Engineer: The target is bacterial 7,8-dihydroneopterin aldolase: MHDKIHIKDLLLRTIIGINEEERRNRQDVLINIVLFADTRAAGASDAIEDAVNYRTITKRIIQLVENSSFFLVERLAAEIAAICLDDPRVTAADVRVEKPGALRFARSVGVEIHREREAL

The starting antibody Fv, numbered sequentially along each chain, is: VH: QVQLQQSGAELVRPGTSVKVSCKASGYGSTLLVAEWIKQRPGQGLEWIGVIILVYDKINYNEKFRVKATLTADKSSSTAYMQLSSLTSDDSAVYFCARHQFDYWGQGTLVTVSA VL: DIVMTQAAPSVPVTPGESVSISCRSSKSVTDGDDLTFLFWFLQRPGQSPQVLIYRGSLRESGVPDRFSGSGSGTAFTLRISRVEAEDVGVYYCMQDAEYPYTFGSGTRLEIK

Modelled complex:
């Protein structure tokens, strides 16, 4: 059972990339996340403690991204996915990280990854 | 390395309108968000509003909702602010800034005089 | 609207010394324990403002490490160590926790 929780178009700035200009100057990153979880308990109880705390997840992502200086968008995406999976109700996450305007003739360049919680 | 180039100073009459432009240029200069700020002579800063091109959303300071109209042209990386029904209280320097205020335009002086 | 208060309209400093500039908000601009929605700007004479600090404590690219921001909730401090002549100007705090974004009235740094 995989209900979806969307965090759409989170626009942040960070040091990301290997080029000298990119190492010196923050650039925009556009982040899109799908959290896969079972939301039935929260839907039945209307109690916040039964819900995935996407507000806390988002704050941790902002802190990670804004305090990071990764070289690769793949690494940044993996770290974001790890934050998503720290919530025990989240069973999988799709994370898309884009650098708008990083290529002259493209709207953006980026990576999209899928990560699942390992079965115990 | 990003530059925000604003249109030149305007001397205008009360009751008219003026349109200020703000063009982003330079490497990595895609304009995704444009903020607008007012500074009266010798005074502090006042936020007018933001146009968020990535979300197609505009948020105004309520003080300026009737006064200011924010638009943008994504293809030219240019944001615009139109001020309407000008009075002497609108005489100020107007700045644009991009996402998280990392780069500011040079400012556009608007002088409203009879 | 959140009111941002910079109580000192000016602060004199001797070159080479350190100075602190204070800013207070009328309600918390810190979400939870750790995410702060506060900027510090410097406007040098005849120039546009430039960001020094975002998120209350993070330095923007190219800002010397002698500038530091601290504080949380409703009370914030910009510290400038080893003040140089080019640091002269007006320092503004600003919150972006909620619309409308609001600035403090500014604190002028003066060399004595």
């Amino acid at each position: 059972m995989h209900d979806k929780i969307h965090i759409k178009d989170l626009l942040l700035r960070t040091i990301i990339g290997i080029n000298e200009e990119e190492r010196r100057n923050r650039q925009d990153v556009l982040i899109n996340i799908v959290l896969f979880a079972d939301t039935r308990a929260a839907g039945a109880s209307d109690a916040i403690e039964d819900a995935v705390n996407y507000r806390t997840i988002t704050k941790r992502i902002i802190q990670l991204v804004e305090n990071s200086s990764f070289f690769l968008v793949e690494r940044l995406a993996a770290e974001i996915a790890a934050i998503c999976l720290d919530d025990p109700r989240v069973t999988a996450a799709d994370v898309r990280v884009e650098k708008p305007g990083a290529l002259r003739f493209a709207r953006s360049v980026g990576v999209e990854i899928h990560r699942e919680r390992e079965a115990l | 390395q990003v530059q925000l180039q604003q249109s030149g100073a305007e001397l205008v009459r009360p009751g008219t309108s003026v349109k200020v432009s703000c063009k982003a240029s330079g490497y990595g200069s895609t304009l995704l968000v444009a903020e607008w700020i007012k500074q009266r002579p010798g005074q502090g800063l006042e936020w007018i509003g933001v146009i968020i091109l990535v979300y197609d959303k505009i948020n105004y300071n309520e003080k300026f909702r009737v006064k200011a109209t924010l638009t943008a042209d994504k293809s030219s990386s240019t944001a615009y602010m139109q001020l309407s029904s000008l009075t002497s209280d609108d005489s100020a320097v107007y700045f644009c800034a991009r996402h998280q205020f990392d780069y500011w335009g040079q400012g556009t002086l608007v002088t409203v005089s009879a | 609207d959140i009111v941002m208060t910079q109580a000192a309209p000016s602060v004199p400093v001797t070159p080479g010394e350190s100075v602190s500039i204070s800013c207070r908000s009328s309600k918390s601009v810190t979400d939870g324990d750790d995410l702060t929605f506060l900027f510090w700007f410097l406007q040098r004479p005849g120039q546009s403002p430039q960001v020094l600090i975002y998120r209350g404590s993070l330095r923007e690219s190219g800002v010397p490490d002698r500038f530091s921001g601290s504080g949380s909730g409703t009370a914030f401090t910009l510290r400038i160590s080893r003040v140089e002549a080019e640091d002269v100007g007006v320092y503004y705090c600003m919150q972006d926790a909620e619309y409308p974004y609001t600035f403090g009235s500014g604190t002028r740094l003066e060399i004595k």

Analyst: All structures and binding outcomes here are predictions, with no measurements behind them.

Engineer: What happens with heavy V33L and light G32K/L58V?

Analyst: The prediction is a large loss, with no reliable pose. In the parent sequence, heavy V33 grazes target L11, light G32 grazes target K59, and light L58 rests on target N67. Lysine beside K59 might be repelled, but no mutation is isolated.

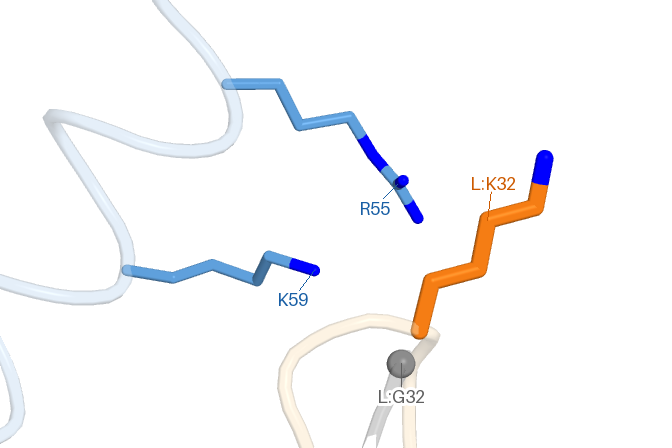
Light G32K overlaid on the parent pose near target R55 and K59, with the old residue gray, the new orange and the target blue. These views use one predicted model apiece and draw its polar contacts as dashes; the description keeps to bonds found in a majority of the models.

Engineer: And heavy G28L/Y55W with light D34F?

Analyst: This mutant is predicted to bind more tightly and becomes the parent sequence. In CDR-H1, L28 reaches target Q27 and A102, where glycine had no steady contact. Heavy W55 keeps the hydrogen bond to target D9's backbone. Light F34 trades hydrogen bonds with target Q63 for packing against K59 and R60. Any of these could contribute.

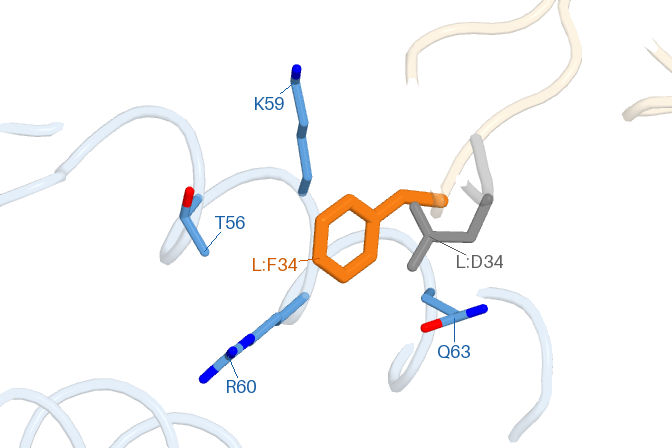
Light D34F with target T56, K59, R60 and Q63.

Engineer: How about heavy H99F with light Y54Q?

Analyst: They are predicted to stabilize the complex, and both carry forward. In CDR-H3, F99 loses histidine's hydrogen bond to target D28 but still lies against L11, L12 and R13, a patch that plausibly suits a nonpolar ring. Light framework position 54 leaves target R26 and grazes R13, while heavy Q100 gains a hydrogen bond to that arginine.

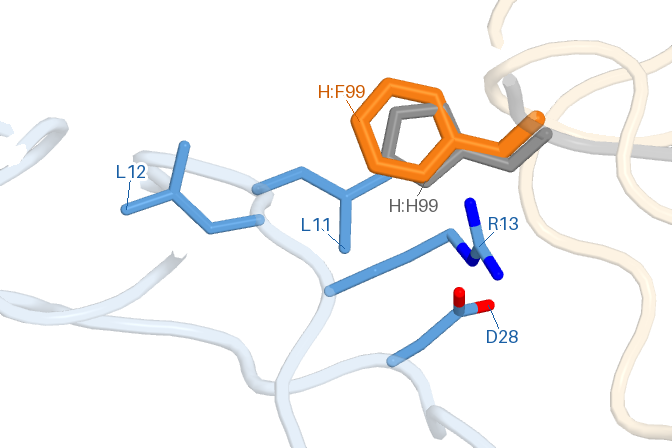
Heavy H99F with target L11, L12, R13 and D28.

Engineer: What of heavy V54L/W55Y and light D31I?

Analyst: They come out far behind in the prediction. Heavy L54 loses contact with target L30, while Y55 keeps the backbone bond to D9. Light I31 still touches target K59 but cannot form aspartate's salt bridges to target R55 and K59, which may be costly.

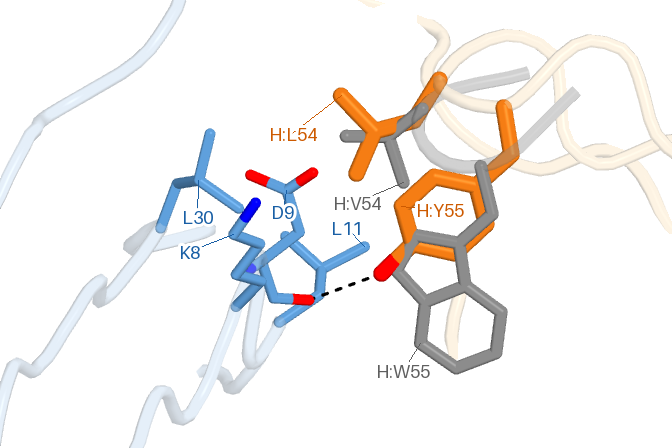
Heavy V54L/W55Y with target K8, D9, L11 and L30.

Engineer: And heavy F99N alone?

Analyst: It is predicted to be deleterious. Asparagine hydrogen-bonds to target D28 and touches L11, but loses L12 and R13. Heavy Q100 also loses its bond to target R13. Broad packing seems worth more here than the polar contact.

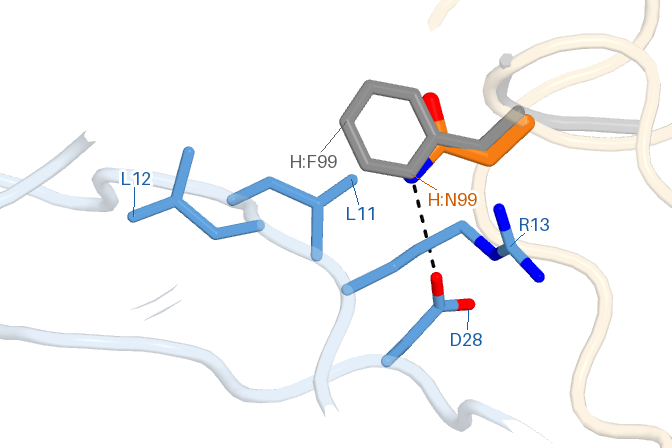
Heavy F99N with target L11, L12, R13 and D28.

Engineer: What does heavy L53R do?

Analyst: It is predicted to be neutral, so leucine stays. Neither side chain at this CDR-H2 position holds a contact with the target, which probably explains the tolerance.

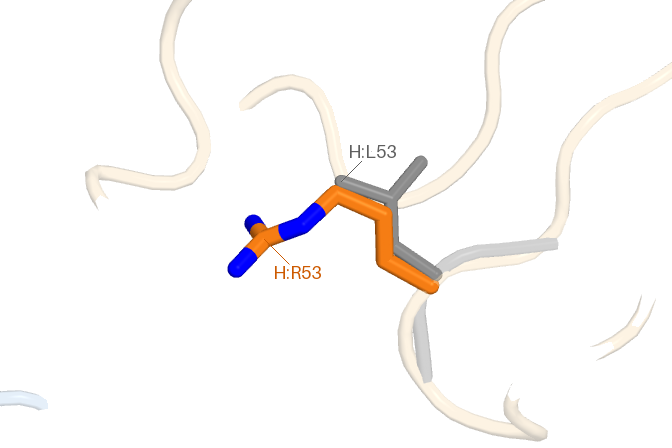
Heavy L53R, with no target residue close enough to draw.

Engineer: How do heavy L28V/F99L and light D33Q fare?

Analyst: They are predicted to bind much more weakly. Heavy V28 leaves target Q27 and A102 and only brushes P100 and G101, while heavy L99 loses target L12. Light position 33 had little contact to lose. The smaller heavy-chain side chains may cover too little surface.

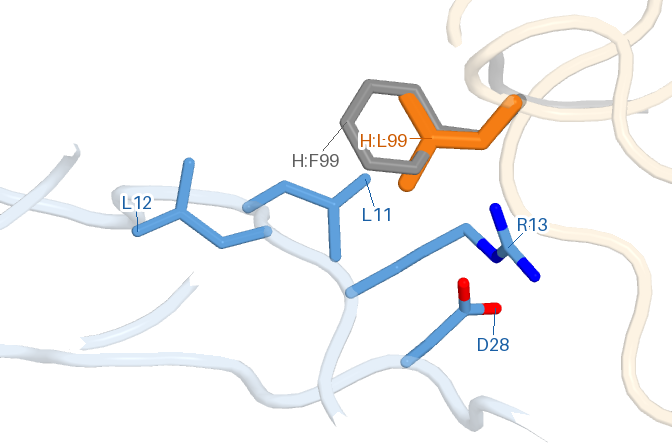
Heavy F99L with target L11, L12, R13 and D28.

Engineer: And heavy D102G with light R55K/E60Y?

Analyst: These are predicted to destabilize the complex severely, leaving no dependable pose. In the parent sequence, heavy D102 and light E60 form salt bridges with target R13, and light R55 pairs with target E66. Stripping the acids from around R13 is a plausible cause, though unproven.

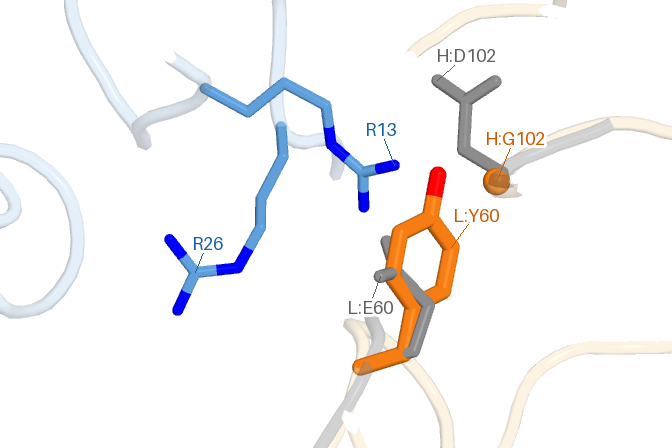
Light E60Y and heavy D102G with target R13 and R26.

Engineer: What about heavy Y103M with light D31S/F34W?

Analyst: That gives a large predicted loss. In CDR-L1, S31 replaces the salt bridges to target R55 and K59 with hydrogen bonding to K59. Light W34 keeps target K59 but loses R60 and Q63, and heavy M103 loses a faint contact with target N25. Losing light D31's charge is again a suspect.

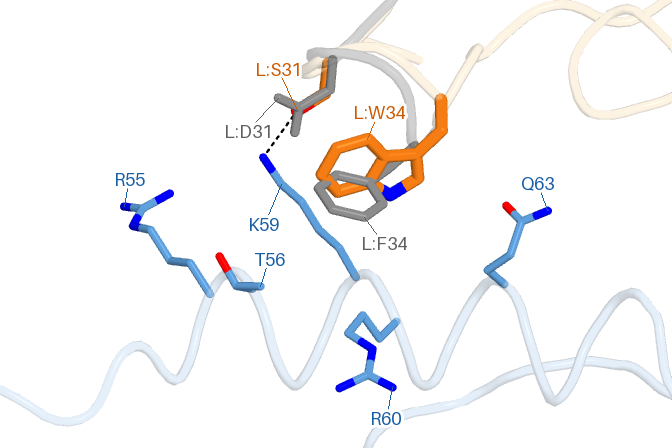
Light D31S/F34W with target R55, T56, K59, R60 and Q63.

Engineer: And reverting with light F34D?

Analyst: It comes out level in the prediction, and phenylalanine stays. Aspartate gives up packing on target R60 and Q63, forms a salt bridge with K59, and keeps the backbone hydrogen bond to Q63. This hints that the earlier gain with D34F owed more to the accompanying heavy mutations.

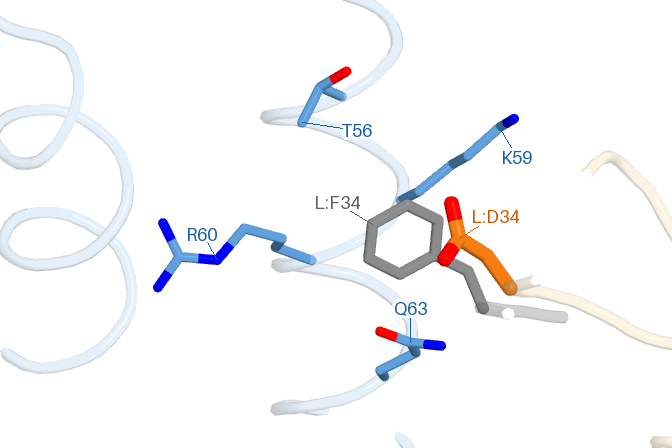
Light F34D with target T56, K59, R60 and Q63.

Engineer: How does heavy W55R/Q100Y with light L58Y compare?

Analyst: The mutant is predicted to be strongly deleterious. Heavy R55 still bonds to target D9's backbone. Heavy Y100 adds packing and still bonds to target E66, but loses glutamine's hydrogen bond to R13. Light Y58 gains a bond to target R26 and leaves E66. These exchanges don't clearly explain so large a drop.

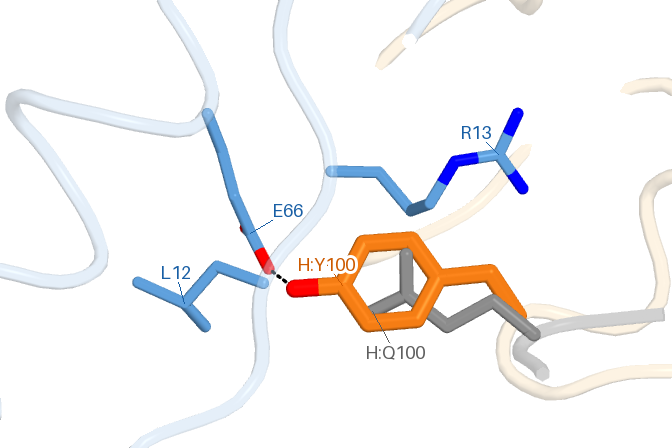
Heavy Q100Y with target L12, R13 and E66.

Engineer: And heavy T30P/F99K?

Analyst: They fall far behind in the prediction. Heavy P30 still touches target P100, but heavy L28 loses its packing, perhaps because proline reshapes the loop. Heavy K99 keeps target L11 and makes a backbone hydrogen bond with R13, yet stops packing on L12 and R13. Its positive charge may also sit poorly there.

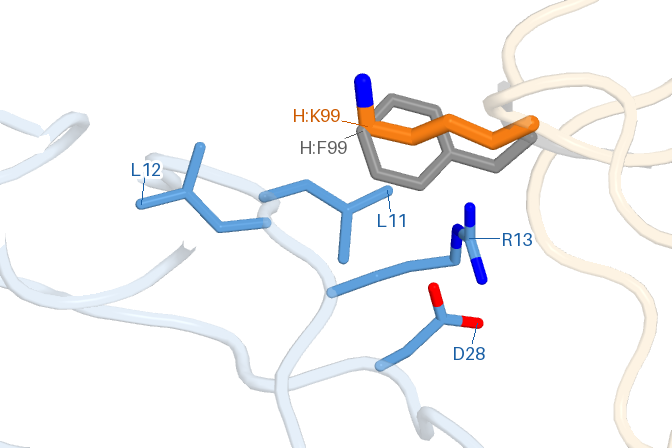
Heavy F99K with target L11, L12, R13 and D28.

Engineer: What about light F34S?

Analyst: The predicted effect is neutral, so the parent sequence stands. Serine sheds the packing on target K59, R60 and Q63, keeping only the backbone hydrogen bond to Q63. Phenylalanine, aspartate and serine all make that bond, suggesting the side chain matters little among them.

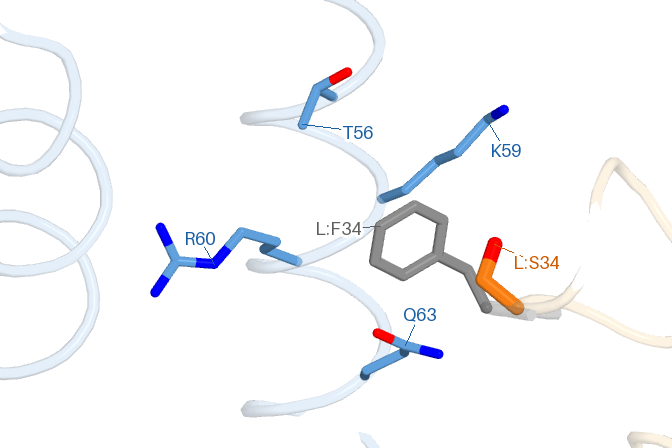
Light F34S with target T56, K59, R60 and Q63.

Engineer: And heavy T30Y?

Analyst: It is predicted to be beneficial and joins the parent sequence. Threonine touched target P100, whereas tyrosine lies against R107, and aromatic rings often pair well with arginine. Heavy L28 now settles on target P100, G101 and R107. This arrangement apparently outweighs heavy Y27's lost contacts with target N19 and E21.

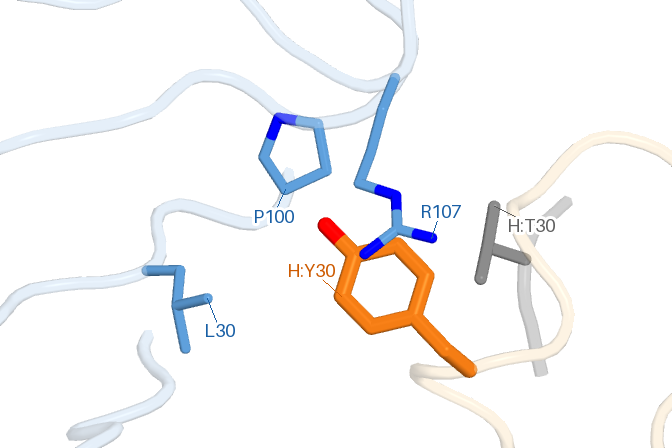
Heavy T30Y, with the old binder overlaid on the new pose, near target L30, P100 and R107.

Engineer: What does heavy R98H do?

Analyst: It is predicted to destabilize the complex greatly. Arginine forms a salt bridge with target D28, despite lying near the like-charged R13. Histidine, shorter and mostly uncharged, only hydrogen-bonds to D28, and heavy L28 loses its packing on the target. The salt bridge seems worth the nearby repulsion.

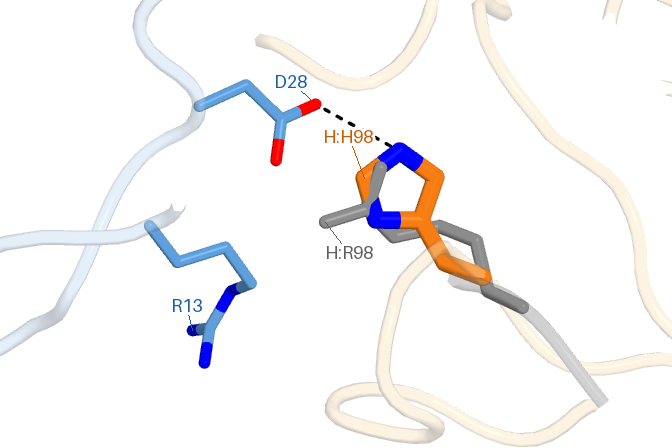
Heavy R98H with target R13 and D28.

Engineer: And heavy R98K with light D33E/R55K?

Analyst: This is a predicted loss. Heavy K98 and light K55 keep the salt bridges to target D28 and E66, respectively, and light E33 still only grazes target Q63. Light Q54 loses a hydrogen bond to target R13, and heavy D102 nears the like-charged target D28. Preserving charge is apparently not enough, though the responsible mutation is unclear.

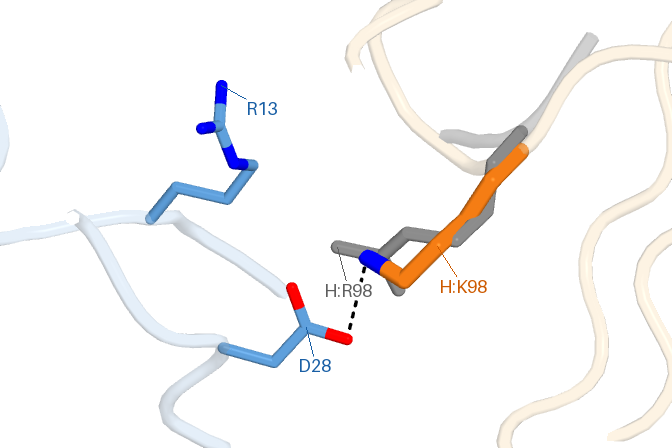
Heavy R98K with target R13 and D28.

Engineer: Which design is best overall?

Analyst: The one carrying heavy G28L/T30Y/Y55W/H99F and light D34F/Y54Q. It is predicted to bind much more tightly than the start, with a confidently modelled interface: VH: QVQLQQSGAELVRPGTSVKVSCKASGYLSYLLVAEWIKQRPGQGLEWIGVIILVWDKINYNEKFRVKATLTADKSSSTAYMQLSSLTSDDSAVYFCARFQFDYWGQGTLVTVSA VL: DIVMTQAAPSVPVTPGESVSISCRSSKSVTDGDFLTFLFWFLQRPGQSPQVLIQRGSLRESGVPDRFSGSGSGTAFTLRISRVEAEDVGVYYCMQDAEYPYTFGSGTRLEIK

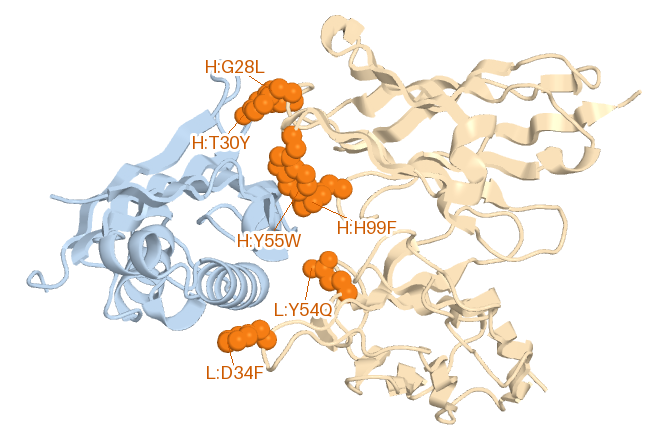
The final complex, with the target pale blue, the binder pale orange and the mutated side chains as orange spheres.

Engineer: What does this target want from a binder?

Analyst: The predictions favor phenylalanine at heavy 99 across target L11, L12 and R13, arginine at heavy 98 facing target D28, and tyrosine at heavy 30 against target R107, with heavy L28 on the neighboring loop. Single mutations support the choices at 30, 98 and 99.

Less directly, they favor keeping the acids heavy D102 and light E60 at target R13, heavy Q100 between target R13 and E66, light R55 at target E66, and light D31 at target K59. Heavy 53 and light 34 tolerate the single mutations tried. The predictions argue against trading heavy 99's packing for a polar contact, weakening the charge at heavy 98, or removing the acids that face the target's basic residues.